Designing a nanobody against a Legionella Ap4A hydrolase-like protein

Our target is a diadenosine tetraphosphate (Ap4A) hydrolase-like protein of the HIT family, from Legionella.

The target sequence: MSFIVDPRIVSTCIELGDWSLSRVFLKNNADYPWLILVPRVDNIQDLDQLPQELQHTLMDEISRLSTLVRDYFTPDKINVATLGNIVSQLHVHVVARFTNDRLWPHGIWQDVQPSPSREENTRQTLVEELRIRINSFIVPENQV

The starting nanobody, numbered sequentially along its chain: EVQLVESGGGLVQAGGSLRLSCVASGITISGRRLAWYRQPPGNERDWVATIVGVWIQYADSVKGRFTVSRDNAKNTLYLQMNSLEPEDTATYYCWDAKEKIWGQGTLVTVSS

Predicted structure:
Amino acid sequence: MSFIVDPRIVSTCIELGDWSLSRVFLKNNADYPWLILVPRVDNIQDLDQLPQELQHTLMDEISRLSTLVRDYFTPDKINVATLGNIVSQLHVHVVARFTNDRLWPHGIWQDVQPSPSREENTRQTLVEELRIRINSFIVPENQV
Amino acid sequence: EVQLVESGGGLVQAGGSLRLSCVASGITISGRRLAWYRQPPGNERDWVATIVGVWIQYADSVKGRFTVSRDNAKNTLYLQMNSLEPEDTATYYCWDAKEKIWGQGTLVTVSS
Repeated sequence: MSFIVDPRIVSTCIELGDWSLSRVFLKNNADYPWLILVPRVDNIQDLDQLPQELQHTLMDEISRLSTLVRDYFTPDKINVATLGNIVSQLHVHVVARFTNDRLWPHGIWQDVQPSPSREENTRQTLVEELRIRINSFIVPENQV
Repeated sequence: EVQLVESGGGLVQAGGSLRLSCVASGITISGRRLAWYRQPPGNERDWVATIVGVWIQYADSVKGRFTVSRDNAKNTLYLQMNSLEPEDTATYYCWDAKEKIWGQGTLVTVSS
């Protein structure tokens, strides 16, 4: 039986790949580089409901994604949040913020507009580059 | 090394249009944080627009009149300026956030 991501995430996001715990998504939106982690654990809504070792794994993955977002997008800040008031399945937002972005310095969790269709080719190129980074491992030297 | 070269500036009458280009070398522009700034004569540089991948933001003073776009095959960023006003007179620069590199600028003069 495979893990099921809520259809409202699937319909609004592009899947980038799987890490050890989380599936990684890019949210289709007009304003911010906006990534989402969905821990692949059934019937979990909030962070405290994860087994403790998986809470630590999730934090490691949040940190890893934040580093990727900083390196790739050069944001002024990274916002990390879990809300779940609409989609109750546990998911974590990792969002690149810029001091000139539309809602700075405020939160951004409502009123999301999709990216314009004229940007489809650029979005496809971006998705390809992100998939490479999400699914790449630093190849270790010959250890052990 | 990163290099940015602007072109397309010139003299235009108020109400007119102009398209600026910024050709990049040493980077690919597809997901990169790039920006347009402008420096009116005798004044400081003002932010005009920022592009990061598909995400674009504009200063309020140019919103609706200016459009940023790109051509990934030519590695070129564009600024389409419509409904130009004398207040838009400035040297326009492109800027790369990661390396903090400016282009040399291109002068736009809007006559009334």

Every structure and every effect on binding that follows comes from computation, and none has been measured.

We begin in the binder's CDR3, with Ala97 to Lys. In silico, this replacement should leave affinity about where it is. The alanine only grazes the target's loop residue Thr74, while the longer lysine rests against it. That added contact seems to count for little, so the starting design remains our parent sequence, the best so far and the one we build on.

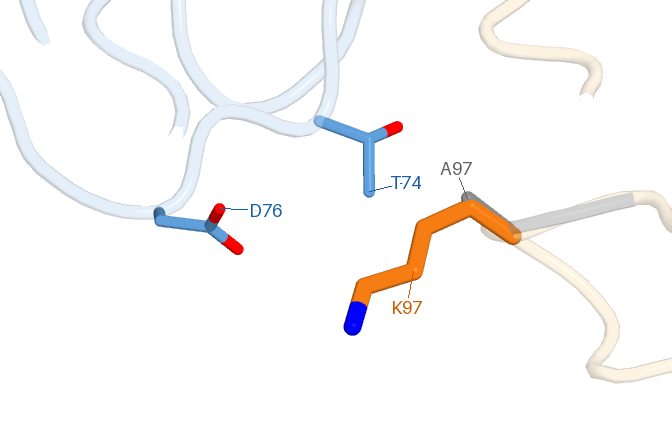
Ala97 to Lys beside the target's Thr74 and Asp76, with the old side chain in gray, the new one in orange and target residues in blue. These views use one predicted model apiece and draw its polar contacts as dashes; the text counts only contacts that most of the models share.

Now take Trp55 to Leu, in CDR2. Following this replacement, predicted binding falls sharply. The tryptophan lies against the target's Leu26, Ala30, Asp31, Tyr32, Pro33, Phe73 and Leu126, and it hydrogen bonds to the backbone of Asn29 and Tyr32. With leucine, no reliable bound arrangement emerges. Leucine is hydrophobic too, but it has neither the broad ring nor the ring NH, and it probably cannot fill this site. We keep the tryptophan.

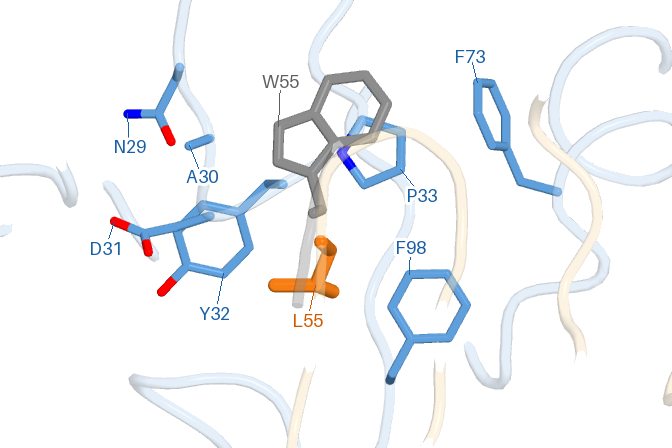
Trp55 to Leu, with the target's Asn29 through Pro33, Phe73 and Phe98.

The next design carries Gly31 to Trp, in CDR1, and the computed verdict is a weaker binder. Glycine sits at the fringe of the target's helical residues Tyr72, Phe73, Leu126 and Glu129. Tryptophan presses against Tyr72, Leu126 and Glu129, and hydrogen bonds to that glutamate. These contacts look attractive and do not explain the loss, though fitting so large a ring into the loop may carry a cost. The parent sequence stands.

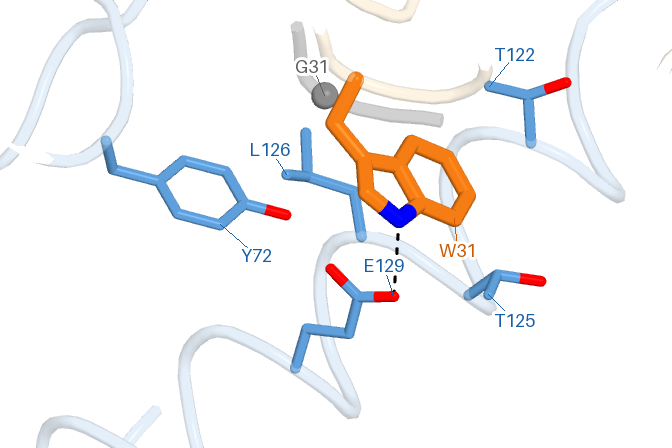
Gly31 to Trp, with the target's Tyr72, Thr122, Thr125, Leu126 and Glu129.

Back in CDR2, we have Ile56 to Thr. Next to the parent sequence, this design is predicted to bind better. Isoleucine only brushes the target's Glu119, and threonine makes no lasting contact at all, but the whole binder settles differently. Its Val54 gains packing against the target's Thr125 and Leu126, and its framework Lys63 forms a salt bridge with the target's Asp31.

In exchange, the binder's Ser30 loses a hydrogen bond to Glu129, its Arg33 stops packing against Thr74, and its Val52 leaves Phe98. The benefit therefore appears to be indirect, coming through the new seating. This design becomes the parent sequence.

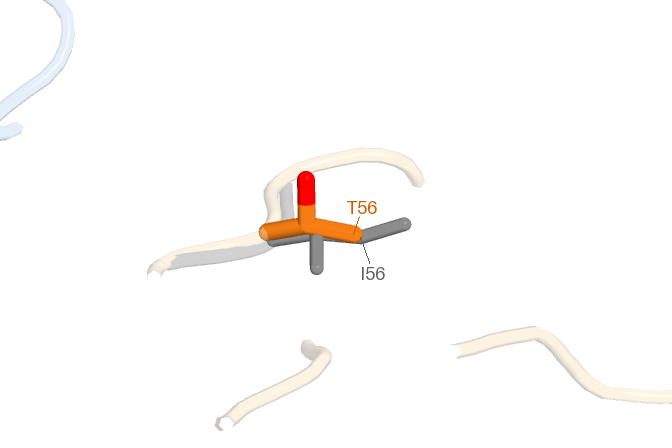
Ile56 to Thr, with the old binder laid onto the new pose and no target residue close enough to draw.

One position along is Gln57 to Met. Set against the parent sequence, the variant has the advantage in predicted binding. Glutamine leans on the target's Asp31, whereas methionine reaches the loop residues Phe98 and Asp101. A flexible, sulfur-containing side chain is a natural partner for an aromatic ring, which plausibly accounts for the gain. The parent sequence now carries both Thr56 and Met57.

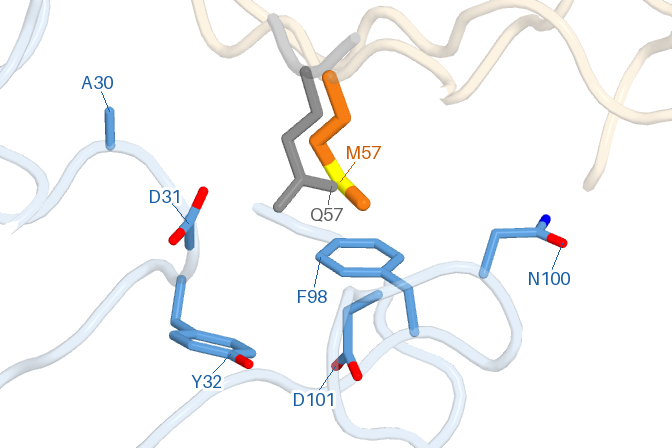
Gln57 to Met, with the target's Ala30, Asp31, Tyr32, Phe98, Asn100 and Asp101.

Staying in CDR2, the bottom line on Gly53 to Asp is poorer predicted binding. Glycine makes only glancing contact with the target's Tyr72. Aspartate brings a negative charge close to the target's Glu129, and repulsion between the two carboxylates is the likely penalty. We leave this replacement behind.

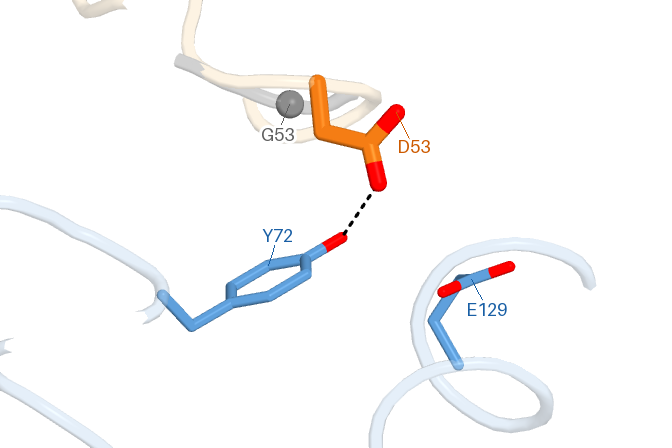
Gly53 to Asp, with the target's Tyr72 and Glu129.

At the same position, consider Gly53 to Phe. In silico, it should lower affinity. Where glycine hardly meets Tyr72, the ring nestles against the target's Tyr72, Phe73 and Leu126, but the binder shifts. Its Val52 gains Phe98 and its Trp55 gains a hydrogen bond to the backbone of Tyr32. Meanwhile, its Val54 loses Thr125 and Leu126, and its Tyr37 loses a hydrogen bond to Asn100. The ring seems to win its place at the expense of other contacts, and the parent sequence is unchanged.

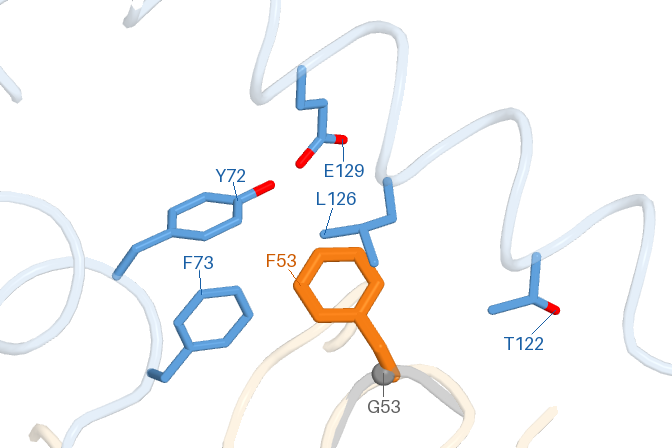
Gly53 to Phe, with the old binder laid onto the new pose, beside the target's Tyr72, Phe73, Thr122, Leu126 and Glu129.

We turn to CDR1 and Arg33 to Ile. After this replacement, modelled binding is greatly reduced. In the parent sequence, the arginine forms a salt bridge with Asp76, on a strand of the target, and lies against Phe98. With isoleucine, the binder finds no convincing placement. A short, branched hydrocarbon has nothing to offer the aspartate, which suggests that the charge pair helps anchor the complex. Arginine stays.

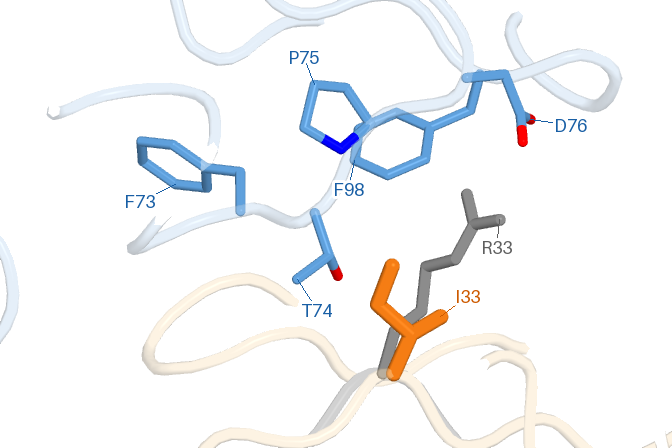
Arg33 to Ile, with the variant laid onto the earlier design's pose, beside the target's Phe73 through Asp76 and Phe98.

For Arg33 to Ser, the predicted verdict is a severely impaired binder. Serine is polar, but it makes no link to Asp76 and only skims the target's Phe73 and Phe98. The binder moves, restoring the hydrogen bond from its Ser30 to Glu129, while its Tyr37 lets go of Asn100 and its Val54 of Thr125. A small hydroxyl apparently cannot stand in for a long, charged side chain, and we do not keep it.

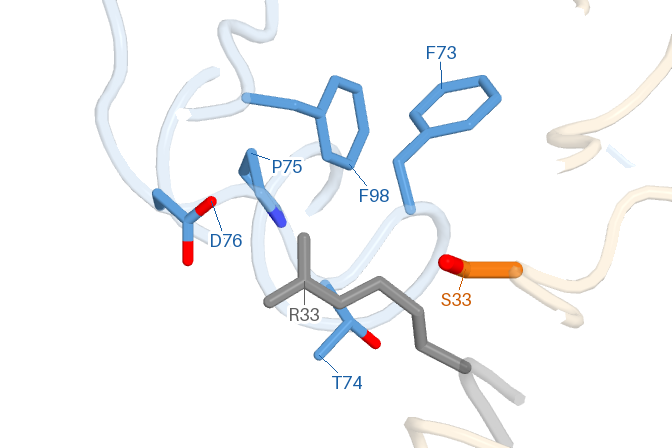
Arg33 to Ser, with the target's Phe73 through Asp76 and Phe98.

Then comes Arg33 to Pro. Compared with the parent sequence, this design is expected to bind far worse. Proline tucks against the target's Phe73 and Thr74, in place of arginine's contacts with Asp76 and Phe98. The binder shifts much as it does with serine, and its Trp55 also trades packing against Ala30 for a hydrogen bond to that residue's backbone. Nearby packing seems a poor substitute for the salt bridge, so the parent sequence holds.

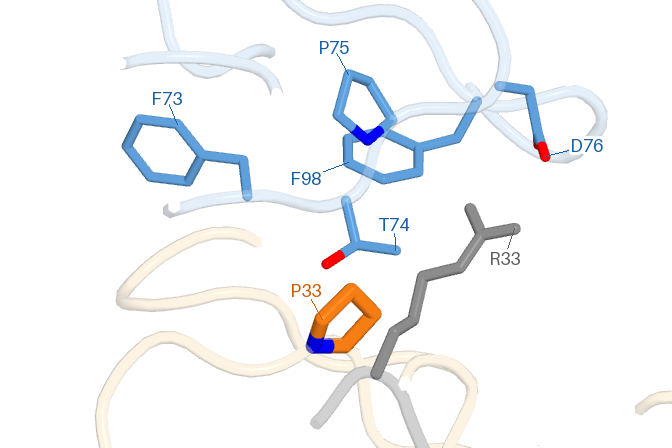
Arg33 to Pro, with the target's Phe73 through Asp76 and Phe98.

In CDR2 again, we look at Val52 to Met. Between this design and the parent sequence, predicted binding favors the parent by a wide margin. Valine sits against the target's Phe73, while methionine extends to Pro33 and Phe98 instead. The binder is displaced, with its Val54 moving from Thr125 and Leu126 to Glu119 and Arg123, and its Tyr37 losing Asn100. The longer side chain probably disturbs a snug fit, and we retain valine.

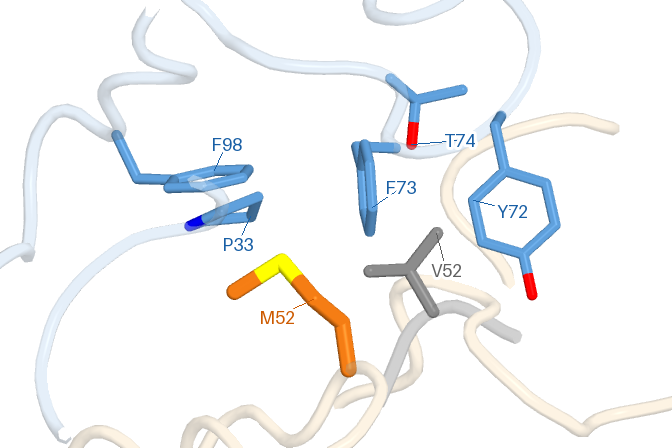
Val52 to Met, with the target's Pro33, Tyr72, Phe73, Thr74 and Phe98.

The upshot of Arg33 to Glu is much poorer computed binding. No dependable complex emerges, so we have no new contacts to inspect. We can still reason from the old ones: glutamate would present a negative charge to the target's Asp76, where arginine presents a positive one. This replacement is dropped.

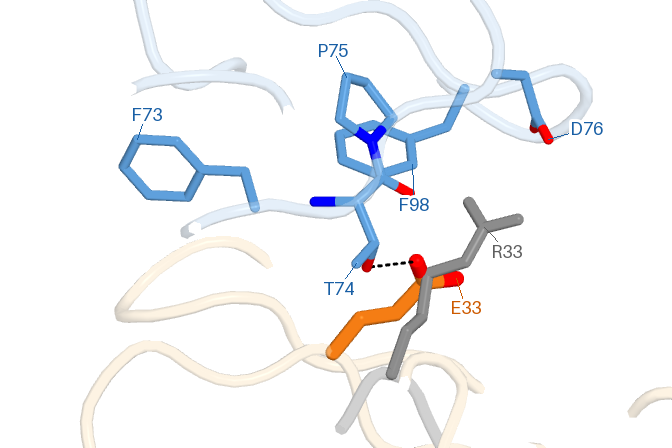
Arg33 to Glu, with the target's Phe73 through Asp76 and Phe98.

What about Arg33 to Leu? In silico, it should lower affinity substantially. Leucine might in principle mimic the hydrocarbon part of arginine against the target's Phe98, but it cannot pair with Asp76. As with isoleucine, the bound arrangement is left uncertain. Hydrophobic character alone does not appear to serve here, and we stay with the parent sequence.

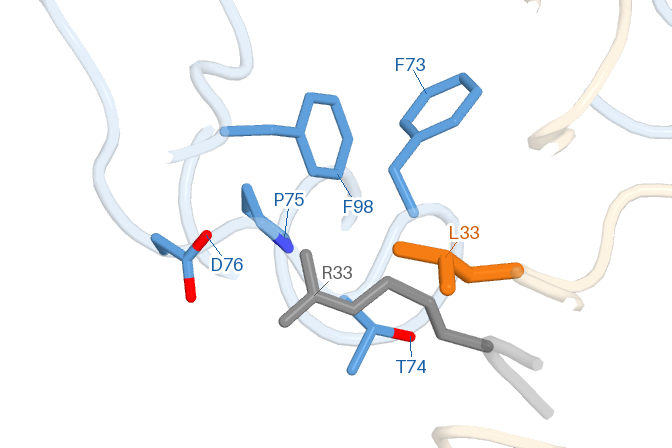
Arg33 to Leu, with the target's Phe73 through Asp76 and Phe98.

With Arg33 to Thr, predicted binding drops steeply. Threonine does hydrogen bond to the backbone of the target's Phe73, but the contacts with Asp76 and Phe98 are gone. As the binder repositions, its Ser30 regains Glu129, while its Tyr37 loses Asn100, its Val54 loses Thr125 and its Trp55 loses packing against Ala30. A neutral hydrogen bond seems unable to make up for the charge pair, so arginine remains.

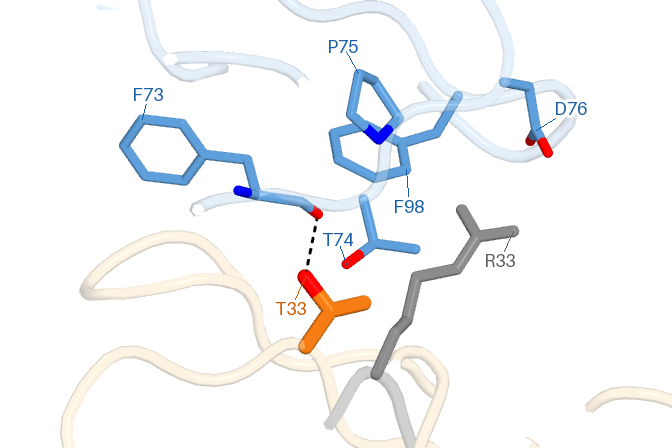
Arg33 to Thr, with the target's Phe73 through Asp76 and Phe98.

Nearby in CDR1 is Gly31 to Asp, and the modelled verdict is a roughly equivalent binder. In the parent sequence as it now sits, the glycine has no persistent contact with the target, and neither does the aspartate. The new charge presumably faces solvent, where it matters little. The parent sequence continues with glycine.

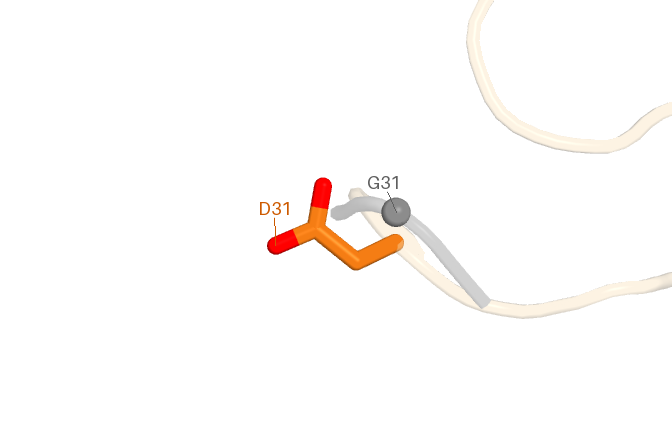
Gly31 to Asp, with no target residue close enough to draw.

Now consider Val52 to Leu. Beside the parent sequence, this design is predicted to bind much worse. Leucine keeps valine's contact with the target's Phe73 and adds Phe98, yet the binder shifts. Its Lys98 picks up Thr74, but its Tyr37 loses Asn100, its Val54 loses Thr125 and its Trp55 no longer packs against Ala30. Taken with methionine, this suggests that even a little extra length here unsettles the surrounding interface. Valine is kept.

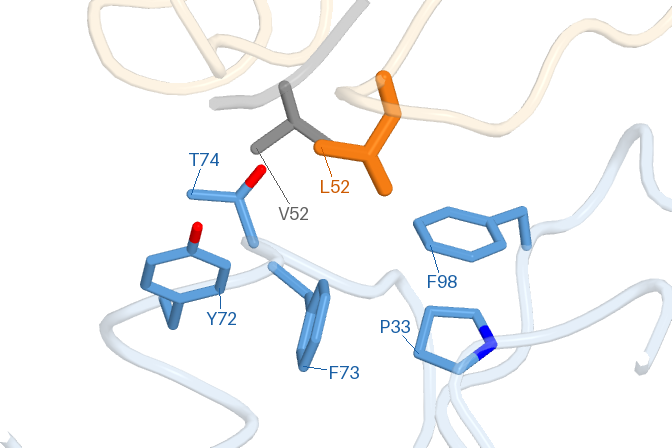
Val52 to Leu, with the target's Pro33, Tyr72, Phe73, Thr74 and Phe98.

Next door is Gly53 to Asn. Matched against the parent sequence, the variant comes out ahead in predicted binding. Glycine scarcely reaches the target's Tyr72, whereas asparagine both rests against it and hydrogen bonds to its backbone. Recall the other replacements here. Asparagine is about the size of aspartate but brings no charge toward Glu129, and it is smaller than phenylalanine. A compact, neutral amide seems to suit the space, and we carry it forward.

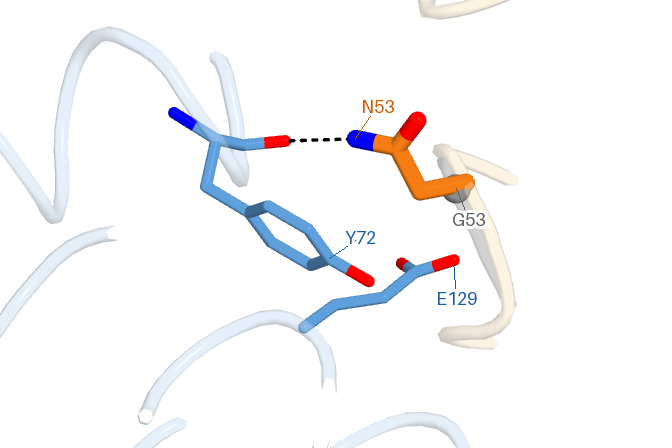
Gly53 to Asn, with the target's Tyr72 and Glu129.

That gives us the best design overall, combining Ile56 to Thr, Gln57 to Met and Gly53 to Asn, all in CDR2. It is predicted to bind far better than the starting nanobody, and its modelled interface is a confident one.

The final sequence: EVQLVESGGGLVQAGGSLRLSCVASGITISGRRLAWYRQPPGNERDWVATIVNVWTMYADSVKGRFTVSRDNAKNTLYLQMNSLEPEDTATYYCWDAKEKIWGQGTLVTVSS

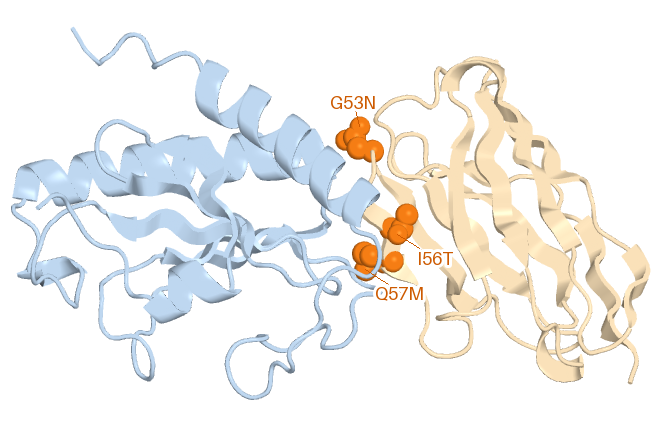
The whole final complex, with the target in pale blue, the binder in pale orange and the side chains that differ from the start as orange spheres.

So what does this target want from a binder? The predictions favor keeping Arg33, Trp55 and Val52 as the core. Arg33 supplies length and positive charge, pairing with the target's Asp76, lying against Phe98 and hydrogen bonding to the backbone of Thr74. Trp55 spreads a broad aromatic ring across the target's Ala30 to Pro33 loop, Phe73 and Leu126. Val52 offers a small, branched hydrophobic side chain to Phe73.

Around that core, they favor a neutral amide at binder position 53 for the target's Tyr72, threonine at 56, apparently for how it seats the binder, and methionine at 57 against Phe98 and Asp101. The binder's Val54 against Thr125 and Leu126, Trp47 against Asn100 and Lys63 paired with Asp31 complete the modelled interface, although none of these is tested by replacement.

The predictions argue against giving up the arginine, shrinking the tryptophan to leucine, lengthening the side chain at 52, bringing a negative charge close to the target's Glu129, or placing a bulky ring at binder position 31 or 53. Extra contacts are not enough on this surface, and the predictions favor those that leave the rest of the binder well seated.